The target is an ImmA/IrrE family metallo-endopeptidase from Bacillaceae.

Target sequence: MSELKFTVGSNVYNVVEIDGLMRKYDLYGQVTYSDCRIEIEPSLGATRKTNVIIHELLHACLFEAGYDDQDEELVRRLGNVVTQVIGDNLATFDKLLEMEESE

Starting nanobody, numbered sequentially along its chain: QVQLVESGGGMVQPGGSLRLSCAASGFTFSDYDMSWVRRAPGKGPEWVSDITDDSRFTYYADSVKGRFTISRDNAKNTLYLQMNSLKPEDTALYYCVKIEDDGSKRITSWGQGTQVTVSS

This is the structural model for those sequences.
């Protein structure tokens, strides 16, 4: 299976699908900072997996920025909007990054 | 104490409809995302649908898109699942679940489930 990776600060976070995450542990996803891993339940639909992965990535971003005690409500609400922004604006992000490279 | 009580299940023929309800108590319902998860005979849990605390975003498994509609009424502390065009494959015990994020996105409470049986 292709692995997704995110460079966050000085660390590389690997996305790993864990069979039985929901069945055995009641988890949709989690981030493990000591292992730099984002774990995800494989039975989630594609759109929901993306949302959960971005949500856990936000946790990783906050942790790498020095925020160990994170506001659960903020991350939940921000995660939903950030996922929508990324998904609906991919072409715009591509254009933005092309402009930076052209200079 | 968190309590989630599902109702509205039953037996229905293929193509039929059911509306599931989940009465929530013991927590501030409007602060939490909610989910429906189902267990078919002999299978592990399968995620069905999610709704955000303010109902602004809804998500569906591919197998139920266009047939099922999740909704909530925060004034009544109630979660709903409208199920249309039911198929035998939808036969399962349907659970209402509470979702939290405390460093992990997890199910923190399960209801007891309501049985949906779709048979020809």
């Amino acid at each position: 299976m292709s692995e997704l990776k995110f460079t966050v600060g000085s660390n590389v976070y690997n996305v790993v699908e864990i069979d039985g995450l929901m069945r055995k542990y009641d988890l949709y996803g989690q981030v493990t900072y000591s292992d730099c891993r984002i774990e995800i339940e494989p039975s989630l639909g594609a759109t929901r997996k993306t949302n959960v992965i971005i949500h856990e990535l936000l946790h990783a971003c906050l942790f790498e920025a020095g925020y160990d005690d994170q506001d659960e409500e903020l991350v939940r609400r921000l995660g939903n909007v950030v996922t929508q922004v990324i998904g609906d604006n991919l072409a715009t992000f591509d254009k933005l990054l092309e402009m930076e490279e052209s200079e | 104490q968190v309590q989630l009580v599902e109702s509205g299940g039953g037996m229905v023929q293929p193509g039929g409809s059911l509306r599931l309800s989940c009465a929530a108590s013991g927590f501030t319902f409007s602060d939490y995302d909610m989910s429906w998860v189902r267990r078919a005979p002999g299978k592990g849990p399968e995620w069905v649908s999610d709704i955000t605390d303010d109902s602004r975003f809804t998500y569906y498994a591919d197998s139920v898109k266009g047939r099922f509609t999740i909704s909530r009424d925060n004034a009544k502390n109630t979660l709903y699942l409208q199920m249309n065009s039911l198929k035998p494959e939808d036969t399962a015990l349907y659970y209402c679940v509470k979702i939290e994020d405390d460093g992990s996105k997890r199910i923190t409470s399960w209801g007891q489930g309501t049985q949906v049986t779709v048979s020809s």

All structures and binding outcomes here are computed predictions, and none has been measured in an experiment.

Q: What happens when D101I replaces an aspartate in the binder's CDR3 loop with isoleucine?

A: The candidate is a poorer predicted binder than the starting design. D101 hydrogen bonds to the target's H55 and H59 and rests against both. Isoleucine cannot make those side-chain bonds, which may be the cause, but the new complex is too uncertain to inspect.

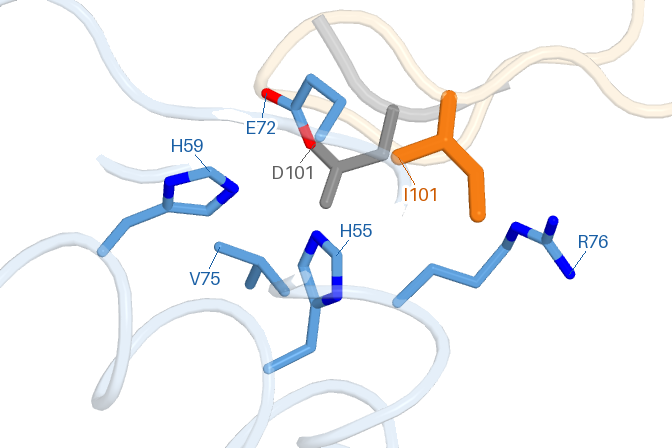
D101I near target H55, H59 and E72, with the old side chain in gray, the new one in orange and target residues in blue. Dashes in these pictures mark polar contacts in a single prediction; the text counts only contacts that most of the models share.

Q: How does R106K, an exchange of one positive CDR3 side chain for another, fare?

A: It ranks about level with the starting design, which is retained. Arginine and lysine both lie against the target's L27, so this contact seems not to need arginine's particular tip.

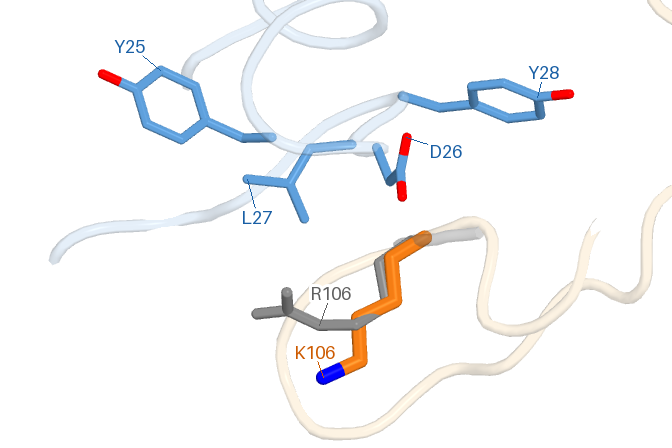
R106K beside target D26, L27 and Y28.

Q: What does D33W, which puts tryptophan into CDR1, do?

A: Predicted affinity falls. D33 forms a salt bridge with the target's R76, and with tryptophan there the binder has no reliable placement. Losing the charge pair is a plausible reason, although the added bulk could also matter.

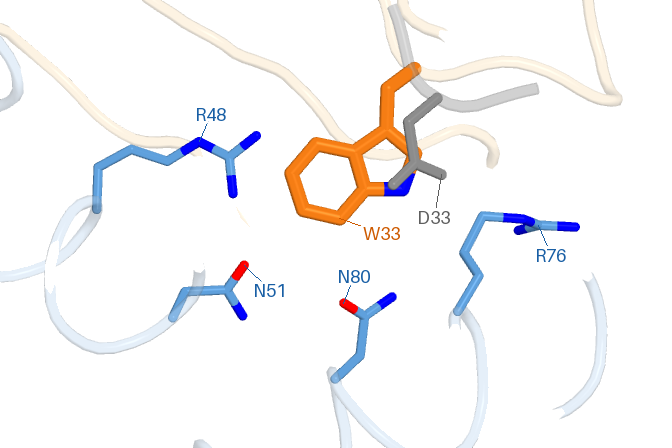
D33W with target R48, N51, R76 and N80.

Q: What if K105T shortens a CDR3 lysine to threonine?

A: This candidate comes out ahead in the prediction and becomes the best design so far. K105 makes backbone hydrogen bonds with the target's Y28 and G29 and touches Y28 and H55, but it also holds a positive charge near the target's R48. Threonine preserves the backbone bonds and the Y28 contact, gives up H55, and adds a hydrogen bond to target E56. The gain probably reflects relief from repulsion, the new bond, or both.

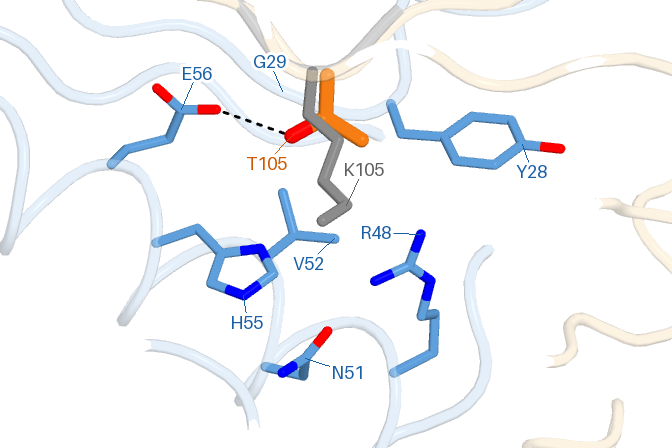
K105T among target Y28, G29, R48, H55 and E56.

Q: With T105 carried forward, what comes of I107R in CDR3?

A: It ranks far worse. I107 nestles against the target's M22, D26 and Y28, and its backbone bonds to that of D26. The arginine version yields no dependable complex. A long, charged side chain may fit poorly against methionine and tyrosine, even with an aspartate nearby.

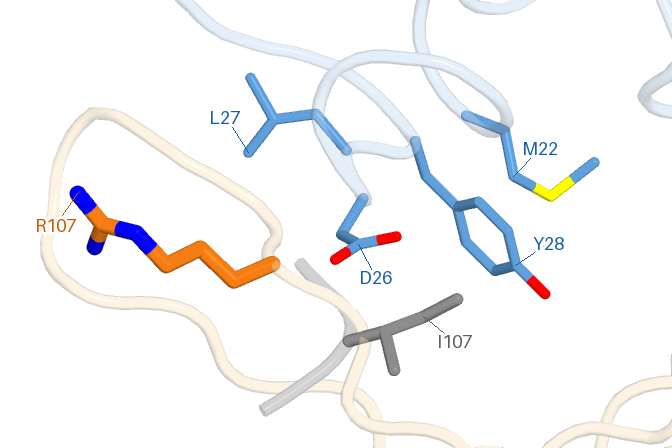
I107R next to target M22, D26 and Y28.

Q: How does the design respond to an aromatic ring in CDR3 through T105Y?

A: It becomes a poorer predicted binder, so threonine stays. Tyrosine keeps the backbone bonds to target Y28 and G29 and extends its contacts from Y28 to V52 and H55, but the hydrogen bond to E56 disappears. Taken with lysine, this suggests that a small polar residue suits the site better than one with a longer reach.

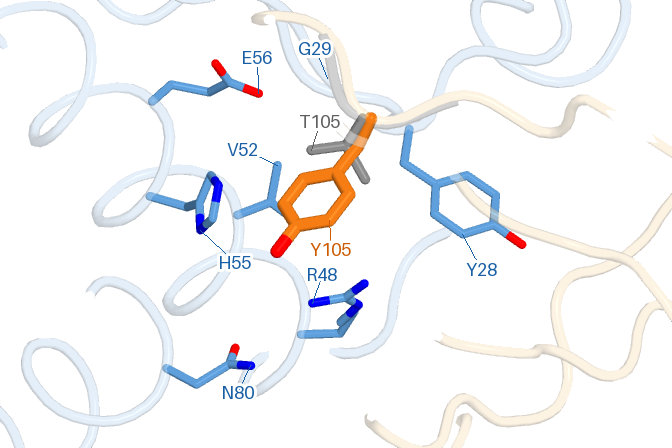
T105Y among target Y28, G29, V52, H55 and E56.

Q: What is the effect of removing a CDR1 side chain with D31G?

A: The substitution is predicted to be tolerated, with no clear gain, and is not kept. D31 hydrogen bonds to the target's R76 through its backbone, and glycine does the same. That would explain why the side chain matters so little.

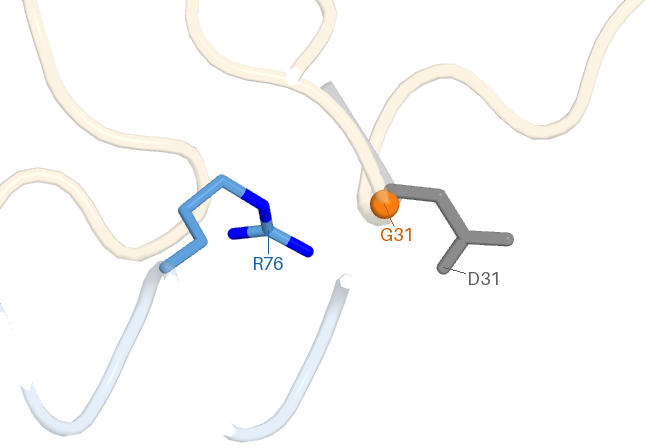
D31G beside target R76.

Q: Where does R106W, a tryptophan in CDR3, leave the design?

A: It comes out behind in the prediction. R106 lies against target L27, whereas W106 takes over the role of the binder's T105: it bonds to the backbone of target Y28 and G29 and to E56, and touches Y28, R48, V52 and H55. The loop appears to slip by one residue, moving T105 onto L27.

The binder's G103 and S104 gain backbone bonds to target H59 and V31, respectively. Meanwhile, binder S104 loses its bond to target Q30, D31 its bond to R76, and W47 its contact with M22. The new arrangement apparently does not repay what it disturbs.

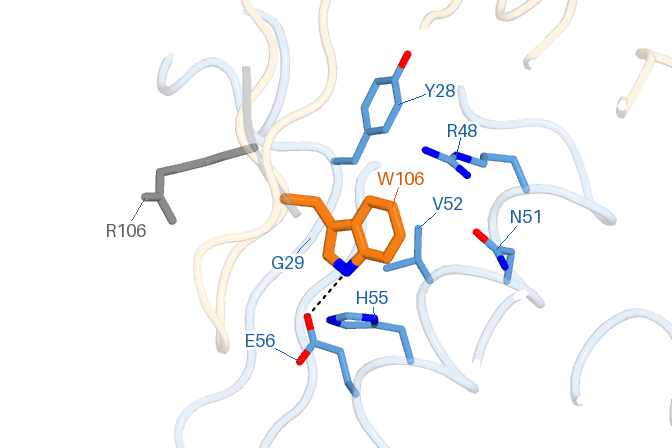
R106W with target Y28, G29, R48, V52, H55 and E56.

Q: What follows when D54W trades a CDR2 aspartate for tryptophan?

A: The substitution is predicted to be damaging. D54 forms a salt bridge with target R77, while tryptophan only leans against it. The bridges from binder D53 to R77 and from binder D33 to target R76 also vanish, and binder E100 ends up near the like-charged target E72. These arginines seem better served by acidic partners than by a broad ring.

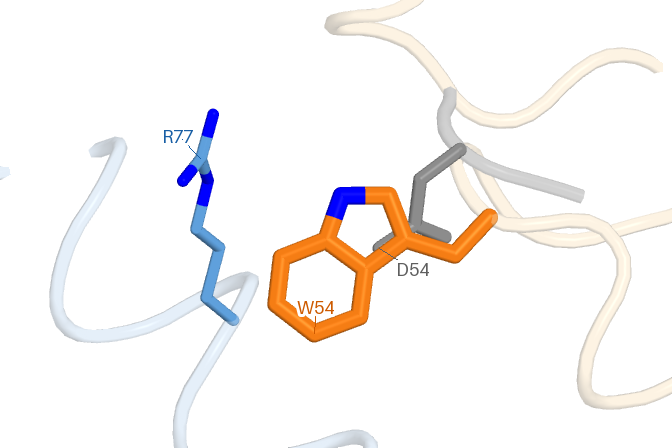
D54W beside target R77.

Q: How does histidine fare in CDR3, in the substitution I107H?

A: Predicted affinity rises, making this the best design so far. Histidine retains isoleucine's contacts with target M22, D26 and Y28 and the backbone bond to D26, and adds a hydrogen bond to Y28. A compact ring that can both pack and bond plausibly suits this partly polar patch.

Elsewhere, binder D33 settles against target R76 and binder Y59 gains a hydrogen bond to target N80. The binder's D31 loses its bond to R76, and its framework residues P45 and W47 lose contact with target M22 and G45, respectively.

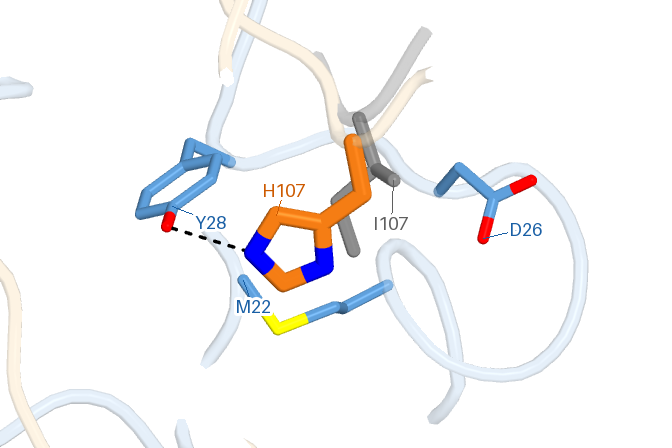
I107H against target M22, D26 and Y28.

Q: With T105 and H107 both in place, what does T52N do in CDR2?

A: The prediction is essentially unchanged, and threonine is retained. Either residue only grazes the target's N80, so little direct contact is at stake.

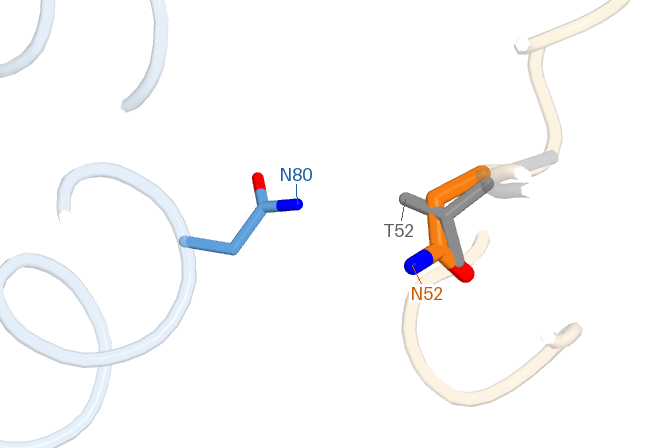
T52N near target N80.

Q: What if F57D replaces a CDR2 phenylalanine with aspartate?

A: The candidate ranks worse. F57 covers the target's N80 and V81, whereas aspartate finds no lasting partner. Binder Y59 also loses its bond to N80, and binder D33 its packing against target R76. A short, charged group is probably a poor stand-in for a ring beside a hydrophobic valine.

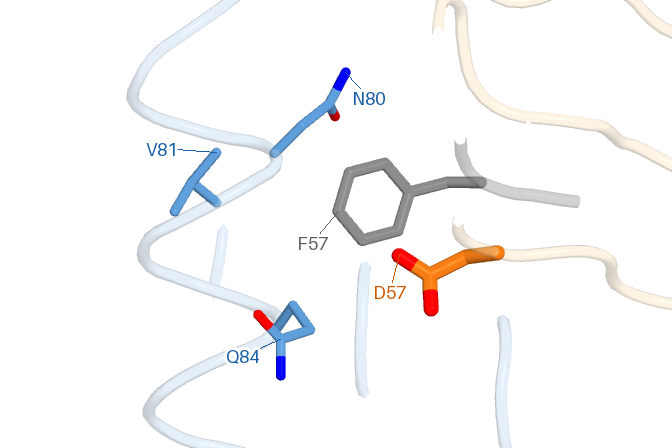
F57D with target N80, V81 and Q84.

Q: What comes of exchanging one CDR3 ring for another with H107F?

A: Predicted affinity falls sharply. Phenylalanine still touches target M22, D26 and Y28 and keeps the backbone bond, but lacks histidine's hydrogen bond to Y28. The fall comes despite new bonds from binder W47 to target Y28 and binder Y59 to target N51, and renewed contact between binder P45 and M22. Histidine's polarity may matter, but isoleucine lacks that bond too, so the contacts do not fully explain so large a drop.

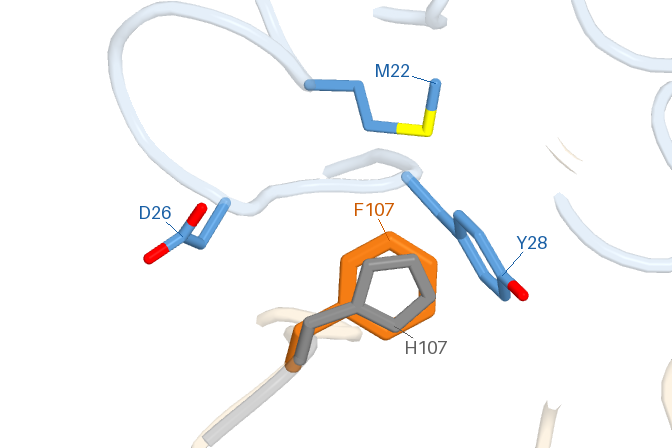
H107F against target M22, D26 and Y28.

Q: How does I99W, which enlarges a hydrophobic CDR3 residue, turn out?

A: It comes out far behind in the prediction. I99 sits against the target's Y28, as do the binder's T105 and H107. Tryptophan may overcrowd this cluster, though there is no trustworthy model of the new complex to confirm it.

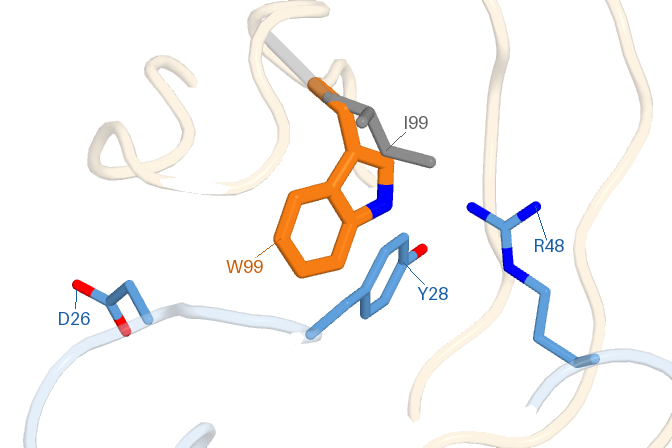
I99W near target D26, Y28 and R48.

Q: What happens when Y59D puts an aspartate in place of a CDR2 tyrosine?

A: The result is a much poorer predicted binder. Y59 spans the target's T47, R48 and N51 and hydrogen bonds to N80. With aspartate, the binder cannot be placed with confidence. A negative charge near R48 seems no replacement for tyrosine's surface and reach.

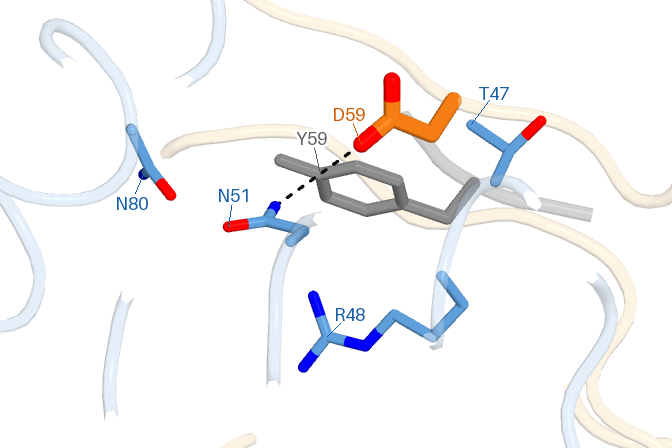
Y59D among target T47, R48, N51 and N80.

Q: What does proline do in CDR2, in the substitution T52P?

A: It is predicted to be severely damaging. T52 only brushes target N80, so lost contact hardly explains why the proline version has no well-defined binding position. Since asparagine is tolerated here, the likelier cause is that proline, with its constrained backbone and missing amide hydrogen, distorts the loop.

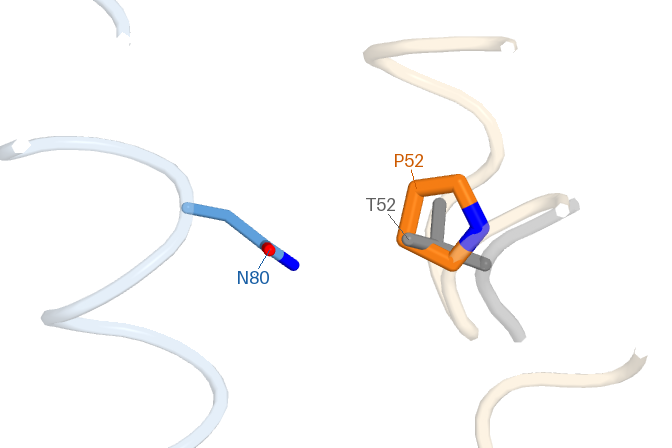
T52P near target N80.

Q: How does R56I, from charged to hydrophobic in CDR2, compare?

A: It ranks about the same and is not carried forward. R56 makes only glancing contact with target V81, and isoleucine makes no persistent contact at all. The side chain appears peripheral to the interface.

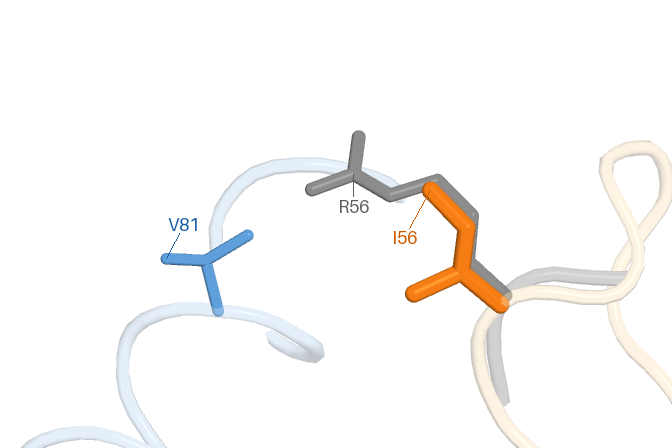
R56I near target V81.

Q: What if Y59N gives CDR2 a neutral amide in place of tyrosine?

A: The candidate ranks far worse. Asparagine keeps contact with target R48 but loses T47, N51 and the hydrogen bond to N80. New packing by binder D50 against R48 does not compensate. Since both aspartate and asparagine fare badly, the missing tyrosine is a better explanation than charge.

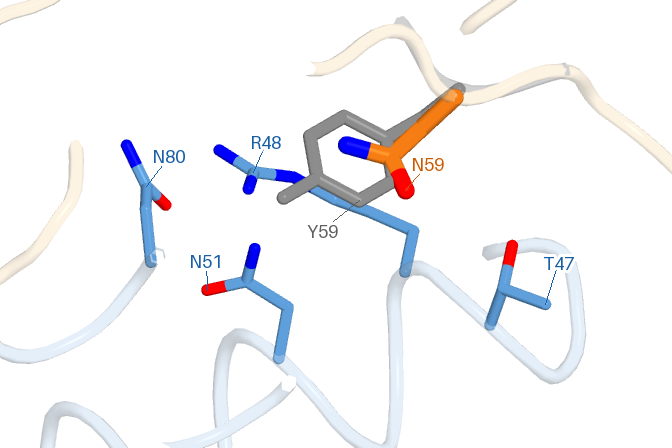
Y59N among target T47, R48, N51 and N80.

Q: What is the effect of tryptophan in CDR3 through D101W?

A: Predicted affinity falls steeply. In the best design so far, D101 lies near the like-charged target E72 and no longer shows its initial histidine bonds. Tryptophan removes that charge and rests against target H55 and E72, while binder D33 loses its packing against target R76. These contacts do not account for the size of the fall. With isoleucine also unfavorable, the position may need a small or polar residue.

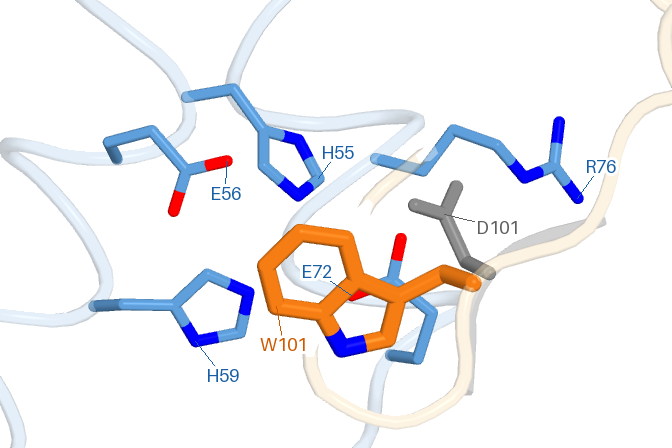
D101W with target H55, H59, E72 and R76.

The best design overall carries K105T and I107H. It is a far better predicted binder than the starting nanobody, although its interface is modelled with only moderate confidence.

Final sequence: QVQLVESGGGMVQPGGSLRLSCAASGFTFSDYDMSWVRRAPGKGPEWVSDITDDSRFTYYADSVKGRFTISRDNAKNTLYLQMNSLKPEDTALYYCVKIEDDGSTRHTSWGQGTQVTVSS

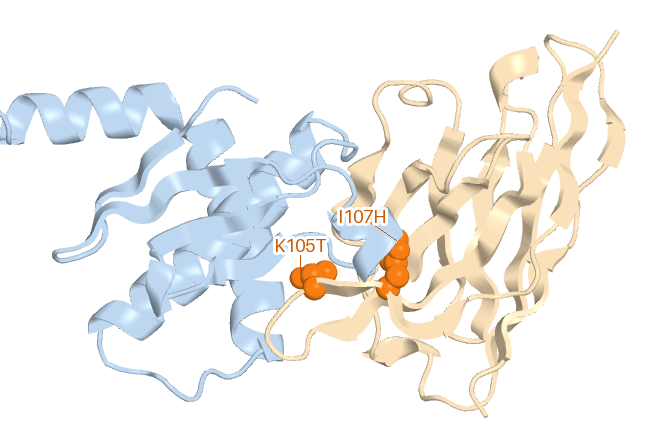
The final complex, with the target in pale blue, the binder in pale orange and the substituted side chains T105 and H107 as orange spheres.

The predictions favor a binder whose CDR3 pairs with the target's backbone at D26 and Y28 and surrounds Y28 with modestly sized side chains. Among the residues tried, that means isoleucine at 99, a small polar threonine at 105, and a histidine at 107 that both packs and hydrogen bonds. Binder position 106 accepts arginine or lysine against target L27, and 101 does better with aspartate than with either hydrophobic replacement.

Outside CDR3, they favor aspartates at binder positions 33 and 54, facing target R76 and R77. The binder's D53 bridges to the same arginines and its D50 to target R48, though neither is varied here. Aromatic rings are preferred at binder position 57, over target N80 and V81, and at 59, where tyrosine spans target T47, R48 and N51 and bonds to N80. Binder positions 31, 52 and 56 allow some variation.

The predictions argue against long positive side chains at 105 or 107, tyrosine at 105, phenylalanine at 107, proline at 52, and short polar replacements for the CDR2 aromatics. Tryptophan ranks worse everywhere it is introduced, even where it touches more of the target, which suggests that matching size, charge and hydrogen bonding counts for more here than added bulk.